# Shaping a minibinder against a DUF493 protein

The target is a DUF493 domain-containing protein from Bacteroidota, or possibly one domain of it: MNEINFNTLREKLEKQEWPSVYMFKFIIESGNKNLALLEALFSETSKINLKESSNGKYISLTATELMLSANDVIDVYKNASKIEGIISL

The starting design is a 94-residue minibinder: MLGEGKQLLKQHQEALAKLEKLKKEAKMQIVKTQAQTLIVDSQNNIAFVKDMVEKMEKGQLTEDEQYLALFIAEDSLELMPAKRQALVEYDANN

Folding the sequences together gives this model.
């Protein structure tokens, strides 16, 4: 999971130019703690949109942010992976 | 929920077709290369949604599992057209 996913992701990201606006999507279980941890990964100037699943158990966070490099994108995914139960799209 | 899943599958397949069209028609090689990356991601999303629909048809998902799977399918659908549109705009402006 960790090694294979990040190496493959790096290869994909290195095929594009940087800096670039990047769109992240994450799904977490509903709850103030998980949402706060996830929101803290992004700058105050990021565009963040939230959507709740129809049963209210999950939140989708979409973050659009100017990223300076592939490594900066990968760091976001690595830090997000520390959140229990997170799904990275 | 099965009906929603089948509609999402159709929408994912339509999104893939648009990505394939972008790869064929784009002017810039970098856009064609990035479109191919999105095509692979879209194919993986379609595989997820097909598996979800098959399991729904067979009664193999709990209600909670169906809600989560539908949510993932909806979110991954939104992600691909947004990334495609960014590429379309980049190709048009360069």
């Amino acid at each position: 999971m960790n090694e294979i996913n990040f190496n493959t992701l790096r290869e994909k990201l290195e095929k594009q130019e940087w800096p670039s606006v990047y769109m992240f999507k994450f799904i977490i279980e509903s709850g103030n703690k998980n949402l706060a941890l996830l929101e803290a990964l992004f700058s105050e100037t990021s565009k963040i949109n939230l959507k709740e699943s129809s049963n209210g158990k999950y939140i989708s966070l979409t973050a659009t942010e100017l990223m300076l490099s592939a490594n900066d994108v990968i760091d976001v995914y690595k830090n997000a992976s520390k959140i229990e139960g997170i799904i990275s799209l | 929920m099965l009906g929603e899943g089948k509609q999402l599958l159709k929408q994912h397949q339509e999104a893939l077709a648009k990505l394939e069209k972008l790869k064929k028609e784009a002017k810039m090689q970098i856009v064609k290369t990035q479109a191919q990356t999105l095509i692979v991601d879209s194919q993986n999303n379609i595989a997820f949604v097909k598996d979800m629909v098959e399991k729904m048809e067979k009664g193999q998902l709990t209600e909670d599992e169906q809600y989560l799977a539908l949510f993932i399918a909806e979110d991954s659908l939104e992600l691909m057209p947004a990334k495609r549109q960014a590429l379309v705009e980049y190709d048009a402006n360069n």

Binder helix 2 lies along target K12, K15, Q16 and E17. Helix 3 crosses the target's strands and nearby loops, where M23, I27, Y58, I87 and L89 offer hydrophobic surface and K25, K51 and K57 offer positive charge.

All structures and binding effects here are computed, not measured. Each round is built on and compared with the reference, the best design so far.

## Helix 2 and the target's lysines

Round 1. Would N45Y hurt the binder's grip on the target?

Prediction: No, it should improve it. On helix 2, N45 has no stable target contact, and the larger tyrosine only grazes target L89, too little to explain the gain clearly. N45Y joins the reference.

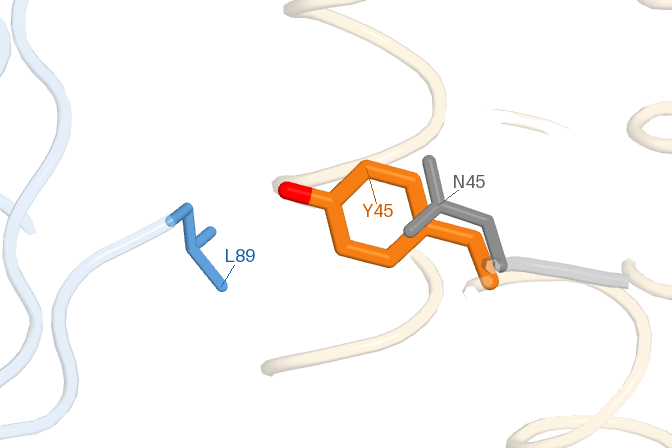
N45Y near target L89, with the old side chain gray, the new one orange and the target blue. Here and below, any dashes link polar atoms that lie close in one sampled model; the description keeps to bonds found in a majority of the models.

Round 2. Does E78R weaken or strengthen the association?

Prediction: It greatly weakens the modelled association. E78 on helix 3 forms salt bridges with target K25 and K51, whereas arginine merely rests against K51, probably repelled by both. The binder shifts: its Y67 gains hydrogen bonds to target S54, while its I30 and T33 lose their contacts. The reference stands.

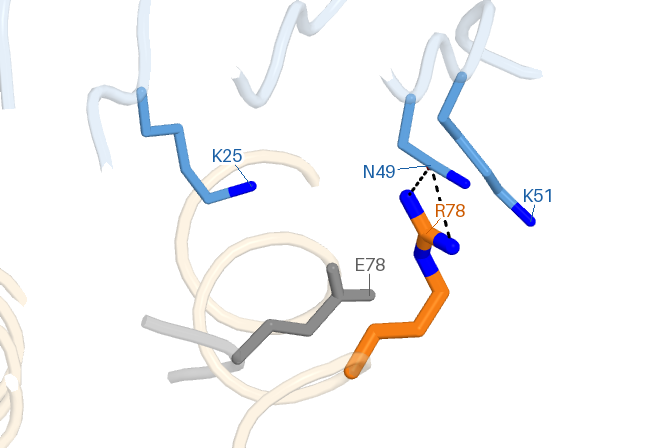
E78R beside target K25, N49 and K51.

Round 3. What is the verdict on Q34S+D64E?

Prediction: Very unfavourable; computed binding falls sharply, and neither is kept. The short serine loses Q34's contact with target Q16. Glutamate retains D64's salt bridge to target K57 and adds a hydrogen bond to target Y58. Either substitution could be responsible.

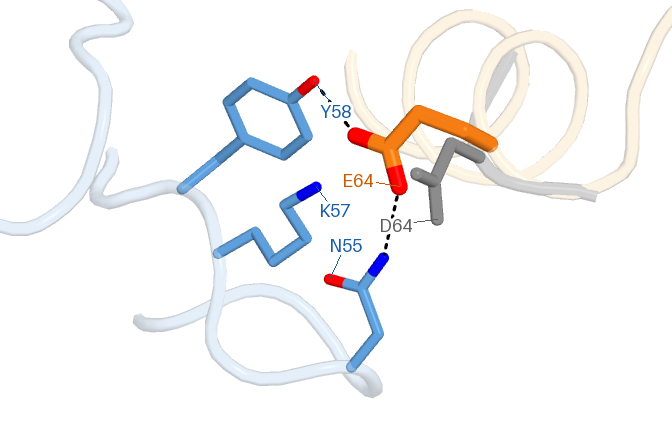
D64E with target N55, K57 and Y58.

Round 4. Would one expect T33I to bind less well than the reference?

Prediction: No, comparable binding is expected. Threonine and isoleucine, both branched, lie against target K15, and binder I30 loses touch with target Q16. Extra hydrophobicity seems to add nothing here, so T33 stays.

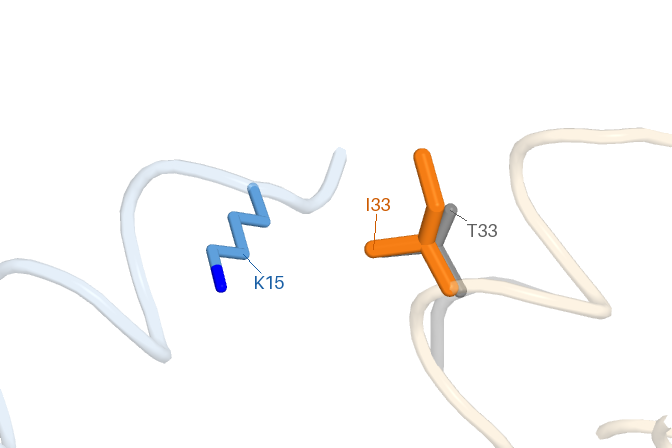
T33I next to target K15.

## The strand face and its flanks

Round 5. With D64Y+F71K, is binding tightened or loosened?

Prediction: Greatly loosened in the model, and the pair is dropped. In the reference, D64 pairs with target K57, and F71 covers a patch including target I27, K51, Y58 and S60. Losing the acid or replacing the ring with a charge could each be costly, but the variant cannot be placed reliably, so its contacts are unknown.

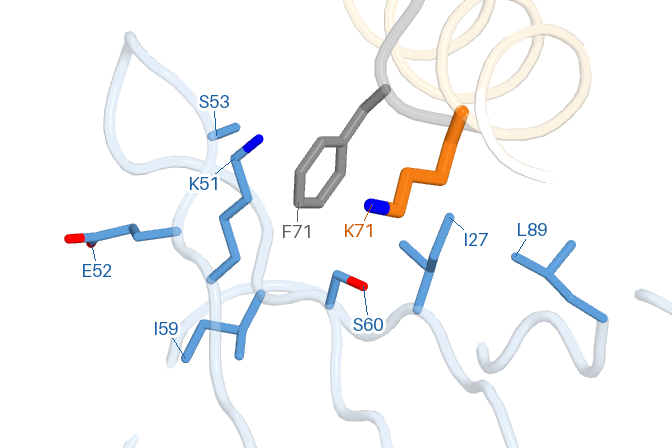
F71K among target I27, K51, E52, S53, I59, S60 and L89.

Round 6. Would T37Q hurt the binder's hold?

Prediction: No, binding should hold steady. Glutamine sits against target K12 as threonine does and adds a hydrogen bond to its backbone, perhaps merely replacing one to water. The reference keeps T37.

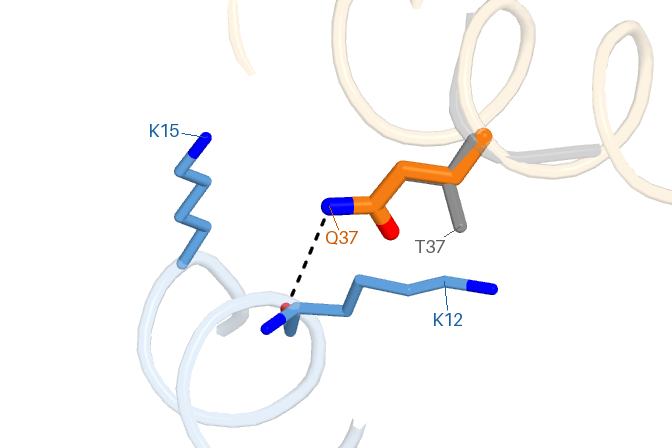
T37Q alongside target K12 and K15.

Round 7. Does F71L weaken or strengthen the association?

Prediction: Neither, as modelled, and F71 remains. Leucine covers less of the strands but still meets target I27, Y58 and S60, which may be the essential part of the patch. Nearby, binder E74 gains a salt bridge to target K51, while binder D75 loses one to target K25.

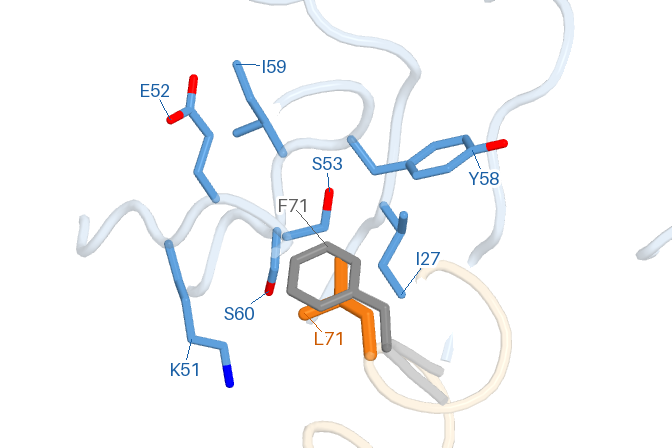
F71L at the patch around target I27, Y58 and S60.

Round 8. What verdict does F71Y earn?

Prediction: Strongly unfavourable; computed binding drops steeply, and the reference is unchanged. Tyrosine keeps contact with target I27, S53, Y58 and S60 and hydrogen-bonds to the K51 backbone, but loses the packing against target K51, E52 and I59. Since leucine is tolerated with even less coverage, the likelier problem is accommodating the hydroxyl.

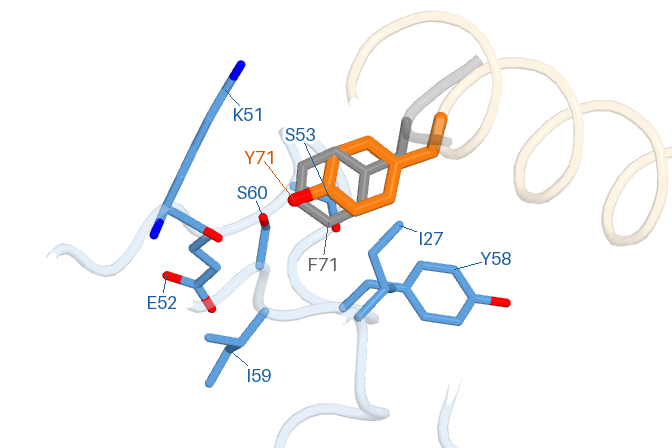
F71Y with target residues including I27, K51, S53 and Y58.

Round 9. Would one anticipate weaker binding from I30L+L68A?

Prediction: Yes, much weaker binding is anticipated, and both are discarded. I30 lies against target Q16 and E17, whereas leucine only brushes K15. At binder position 68, alanine still meets target Y58 but falls short of I87. Binder Y90 also loses its hydrogen bond to target E17. Packing thins on both helices, so the blame cannot be assigned.

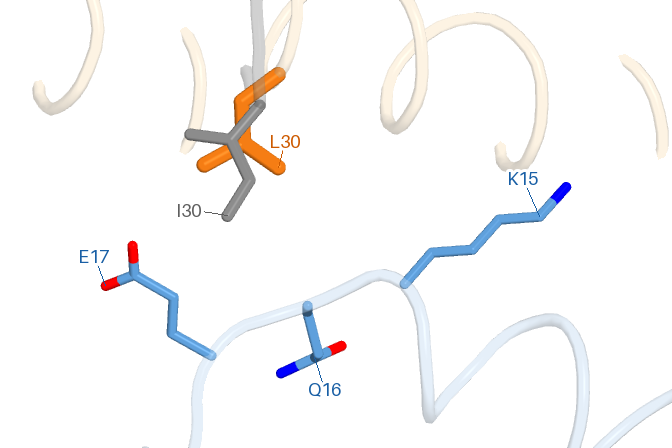
I30L near target K15, Q16 and E17.

Round 10. With D64Y alone, is binding tightened or loosened?

Prediction: Much loosened in the model, so D64 stays. Tyrosine touches and hydrogen-bonds to target K57 but cannot form aspartate's salt bridge, suggesting that charge or compact size matters here. This substitution could account for the drop in round 5, leaving the effect of F71K uncertain.

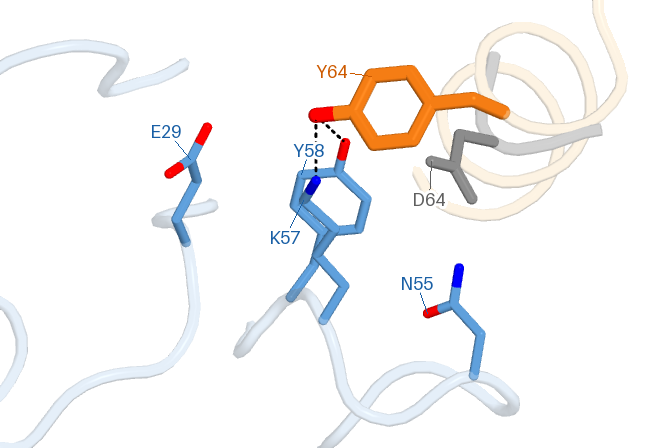
D64Y beside target E29, N55, K57 and Y58.

## Along the middle of helix 3

Round 11. Would L68I+E78Q hurt the binder's grip?

Prediction: Yes, it should weaken binding, and neither is carried forward. Isoleucine preserves L68's contacts with target Y58 and I87. Neutral glutamine gives up E78's salt bridges and only skims target K25 and K51, and binder D75 also loses its bridge to K51. Lost charge is the likelier cause, though the pair does not isolate it.

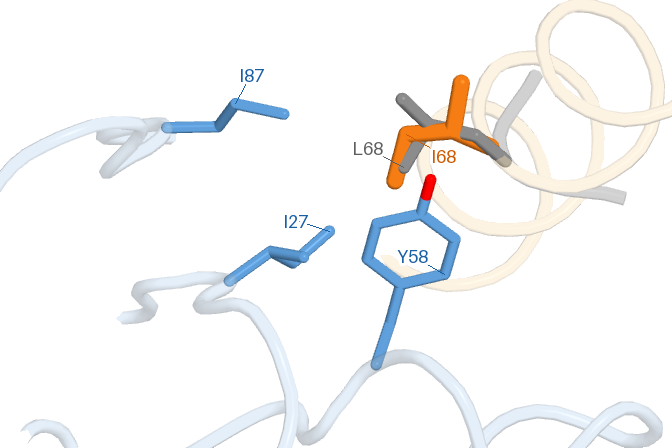
L68I with target I27, Y58 and I87.

Round 12. Does L79F weaken or strengthen the association?

Prediction: It weakens the computed association, so L79 remains. Both side chains meet target M23 and K25, but the ring trades target L89 for F24. Binder D75 loses its packing with target I27 and L89 and its salt bridge to K51, suggesting that the added bulk disturbs this neighbour.

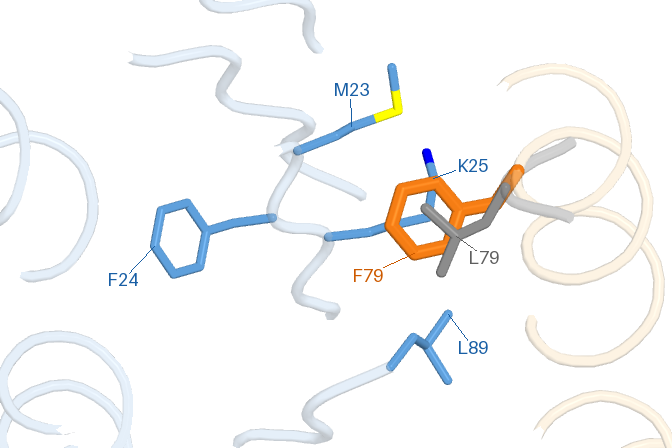
L79F among target M23, F24, K25 and L89.

Round 13. What is the verdict on E78G?

Prediction: Unfavourable; modelled binding goes down, and E78 stays. Glycine forfeits the salt bridges to target K25 and K51 and may also destabilise the helix. Binder E74 takes over from D75 in pairing with target K51. The loss is milder than with arginine, consistent with removing a charge costing less than reversing it.

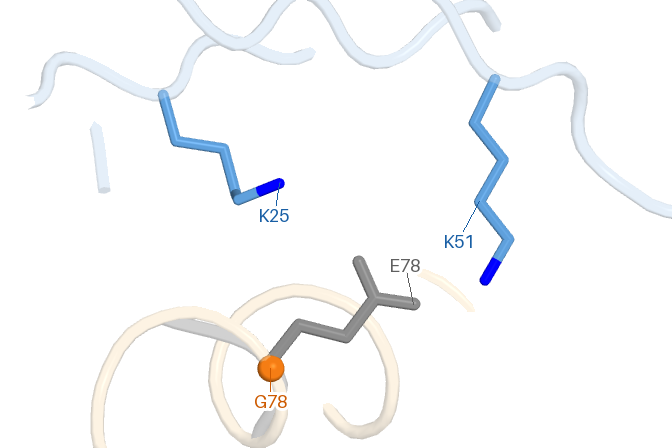
E78G opposite target K25 and K51.

Round 14. Would one expect L68A+F71N to bind less well than the reference?

Prediction: Yes, far weaker binding is expected, and the pair is set aside. L68 and F71 normally cover target I27, Y58 and I87 between them. Removing so much hydrophobic surface plausibly undermines the interface, but no dependable bound arrangement emerges to show the new contacts.

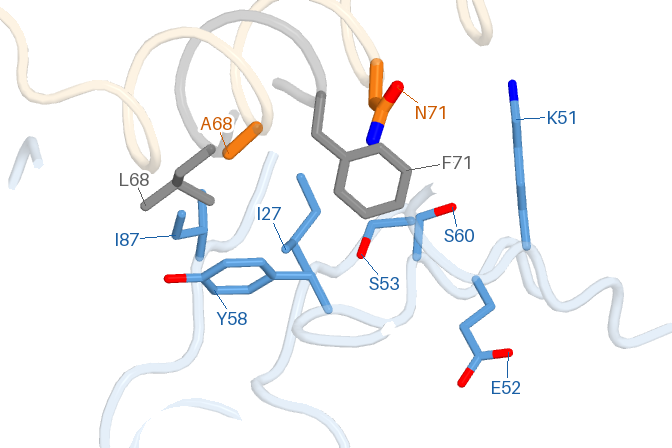
L68A+F71N with target residues including I27, Y58, S60 and I87.

Round 15. With S76Q, is binding tightened or loosened?

Prediction: Seemingly neither, in the model. Serine hardly reaches target L89, while the longer glutamine settles against it. That added contact appears to be worth little, and S76 is retained.

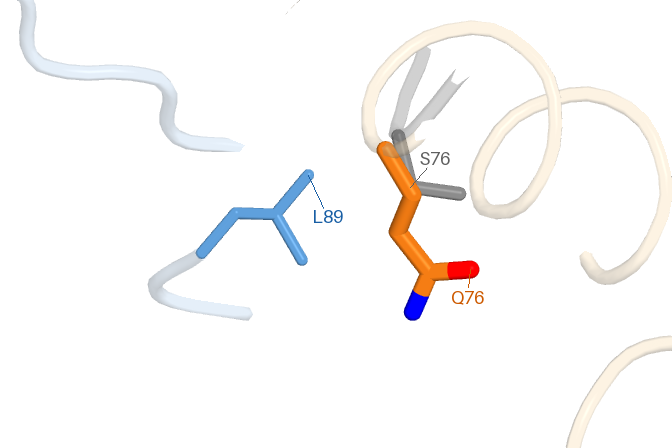
S76Q next to target L89.

## Around the target's K12 to E17 stretch

Round 16. Would L9Y+Y90R hurt the binder's hold?

Prediction: No, it should improve it, and both join the reference. Near the end of helix 3, arginine replaces Y90's hydrogen bond to target E17 with a salt bridge. Position 9 on helix 1 has no lasting target contact before or after. The charge pair is the more visible explanation, but neither substitution is tested alone.

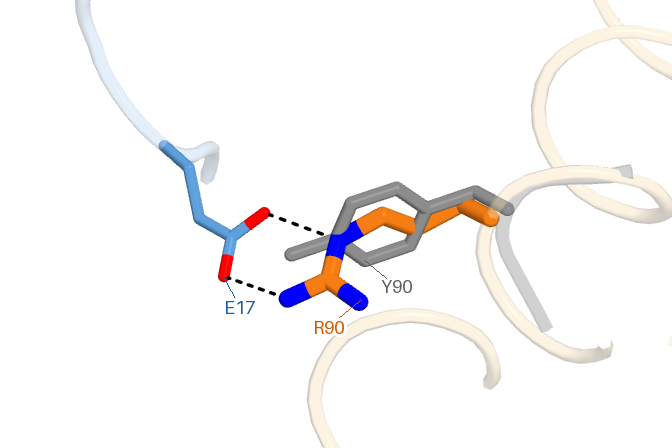
Y90R facing target E17.

Round 17. Does T37Q+V40E weaken or strengthen the association?

Prediction: Neither, as computed, so the reference stands. Glutamine keeps T37's contact with target K12 and adds hydrogen bonds to that residue's backbone and to target Q16. Glutamate forms a salt bridge with K12 where valine has no stable contact. Binder D41 already pairs with this lysine, so another acid may be redundant.

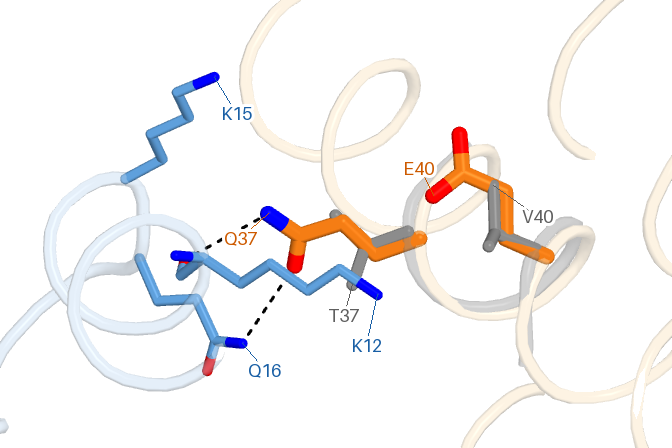
T37Q+V40E with target K12, K15 and Q16.

## The whole interface

The best design carries L9Y+N45Y+Y90R and is predicted to bind far better than the start: MLGEGKQLYKQHQEALAKLEKLKKEAKMQIVKTQAQTLIVDSQNYIAFVKDMVEKMEKGQLTEDEQYLALFIAEDSLELMPAKRQALVERDANN

Its interface is modelled with confidence, and here binder Y45 and F48 both rest against target M1.

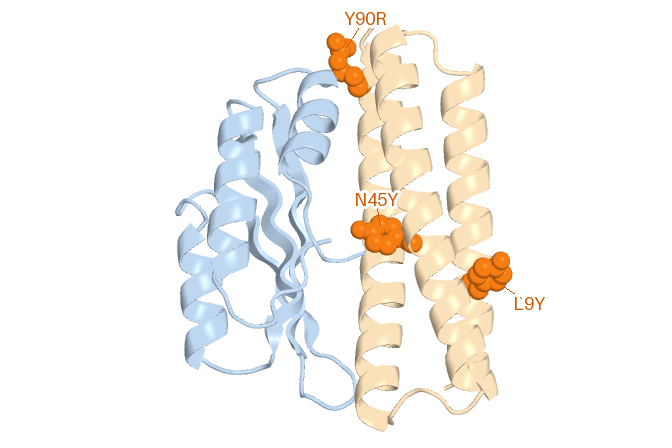
The final complex, with the target pale blue, the binder pale orange and the side chains of L9Y+N45Y+Y90R as orange spheres.

What does this target want from a binder?

The predictions favour a hydrophobic face on helix 3, with L68, F71, I72 and L79 covering target M23, I27, Y58, I87 and L89. Position 71 accepts phenylalanine or leucine, and 79 does better with leucine than phenylalanine. They also favour acids opposite the lysines: binder D64 for target K57, and binder D75 and E78 for target K25 and K51. The roles of I72 and D75 are inferred from contacts alone. At the edges, tyrosine is favoured at binder position 45, as is arginine at 90, facing target E17, when accompanied by Y9.

The predictions argue against removing or reversing the charge at 78, placing tyrosine at 64 or 71, and shrinking 68 and 71 together. Extra polar contacts around target K12 bring no clear computed gain.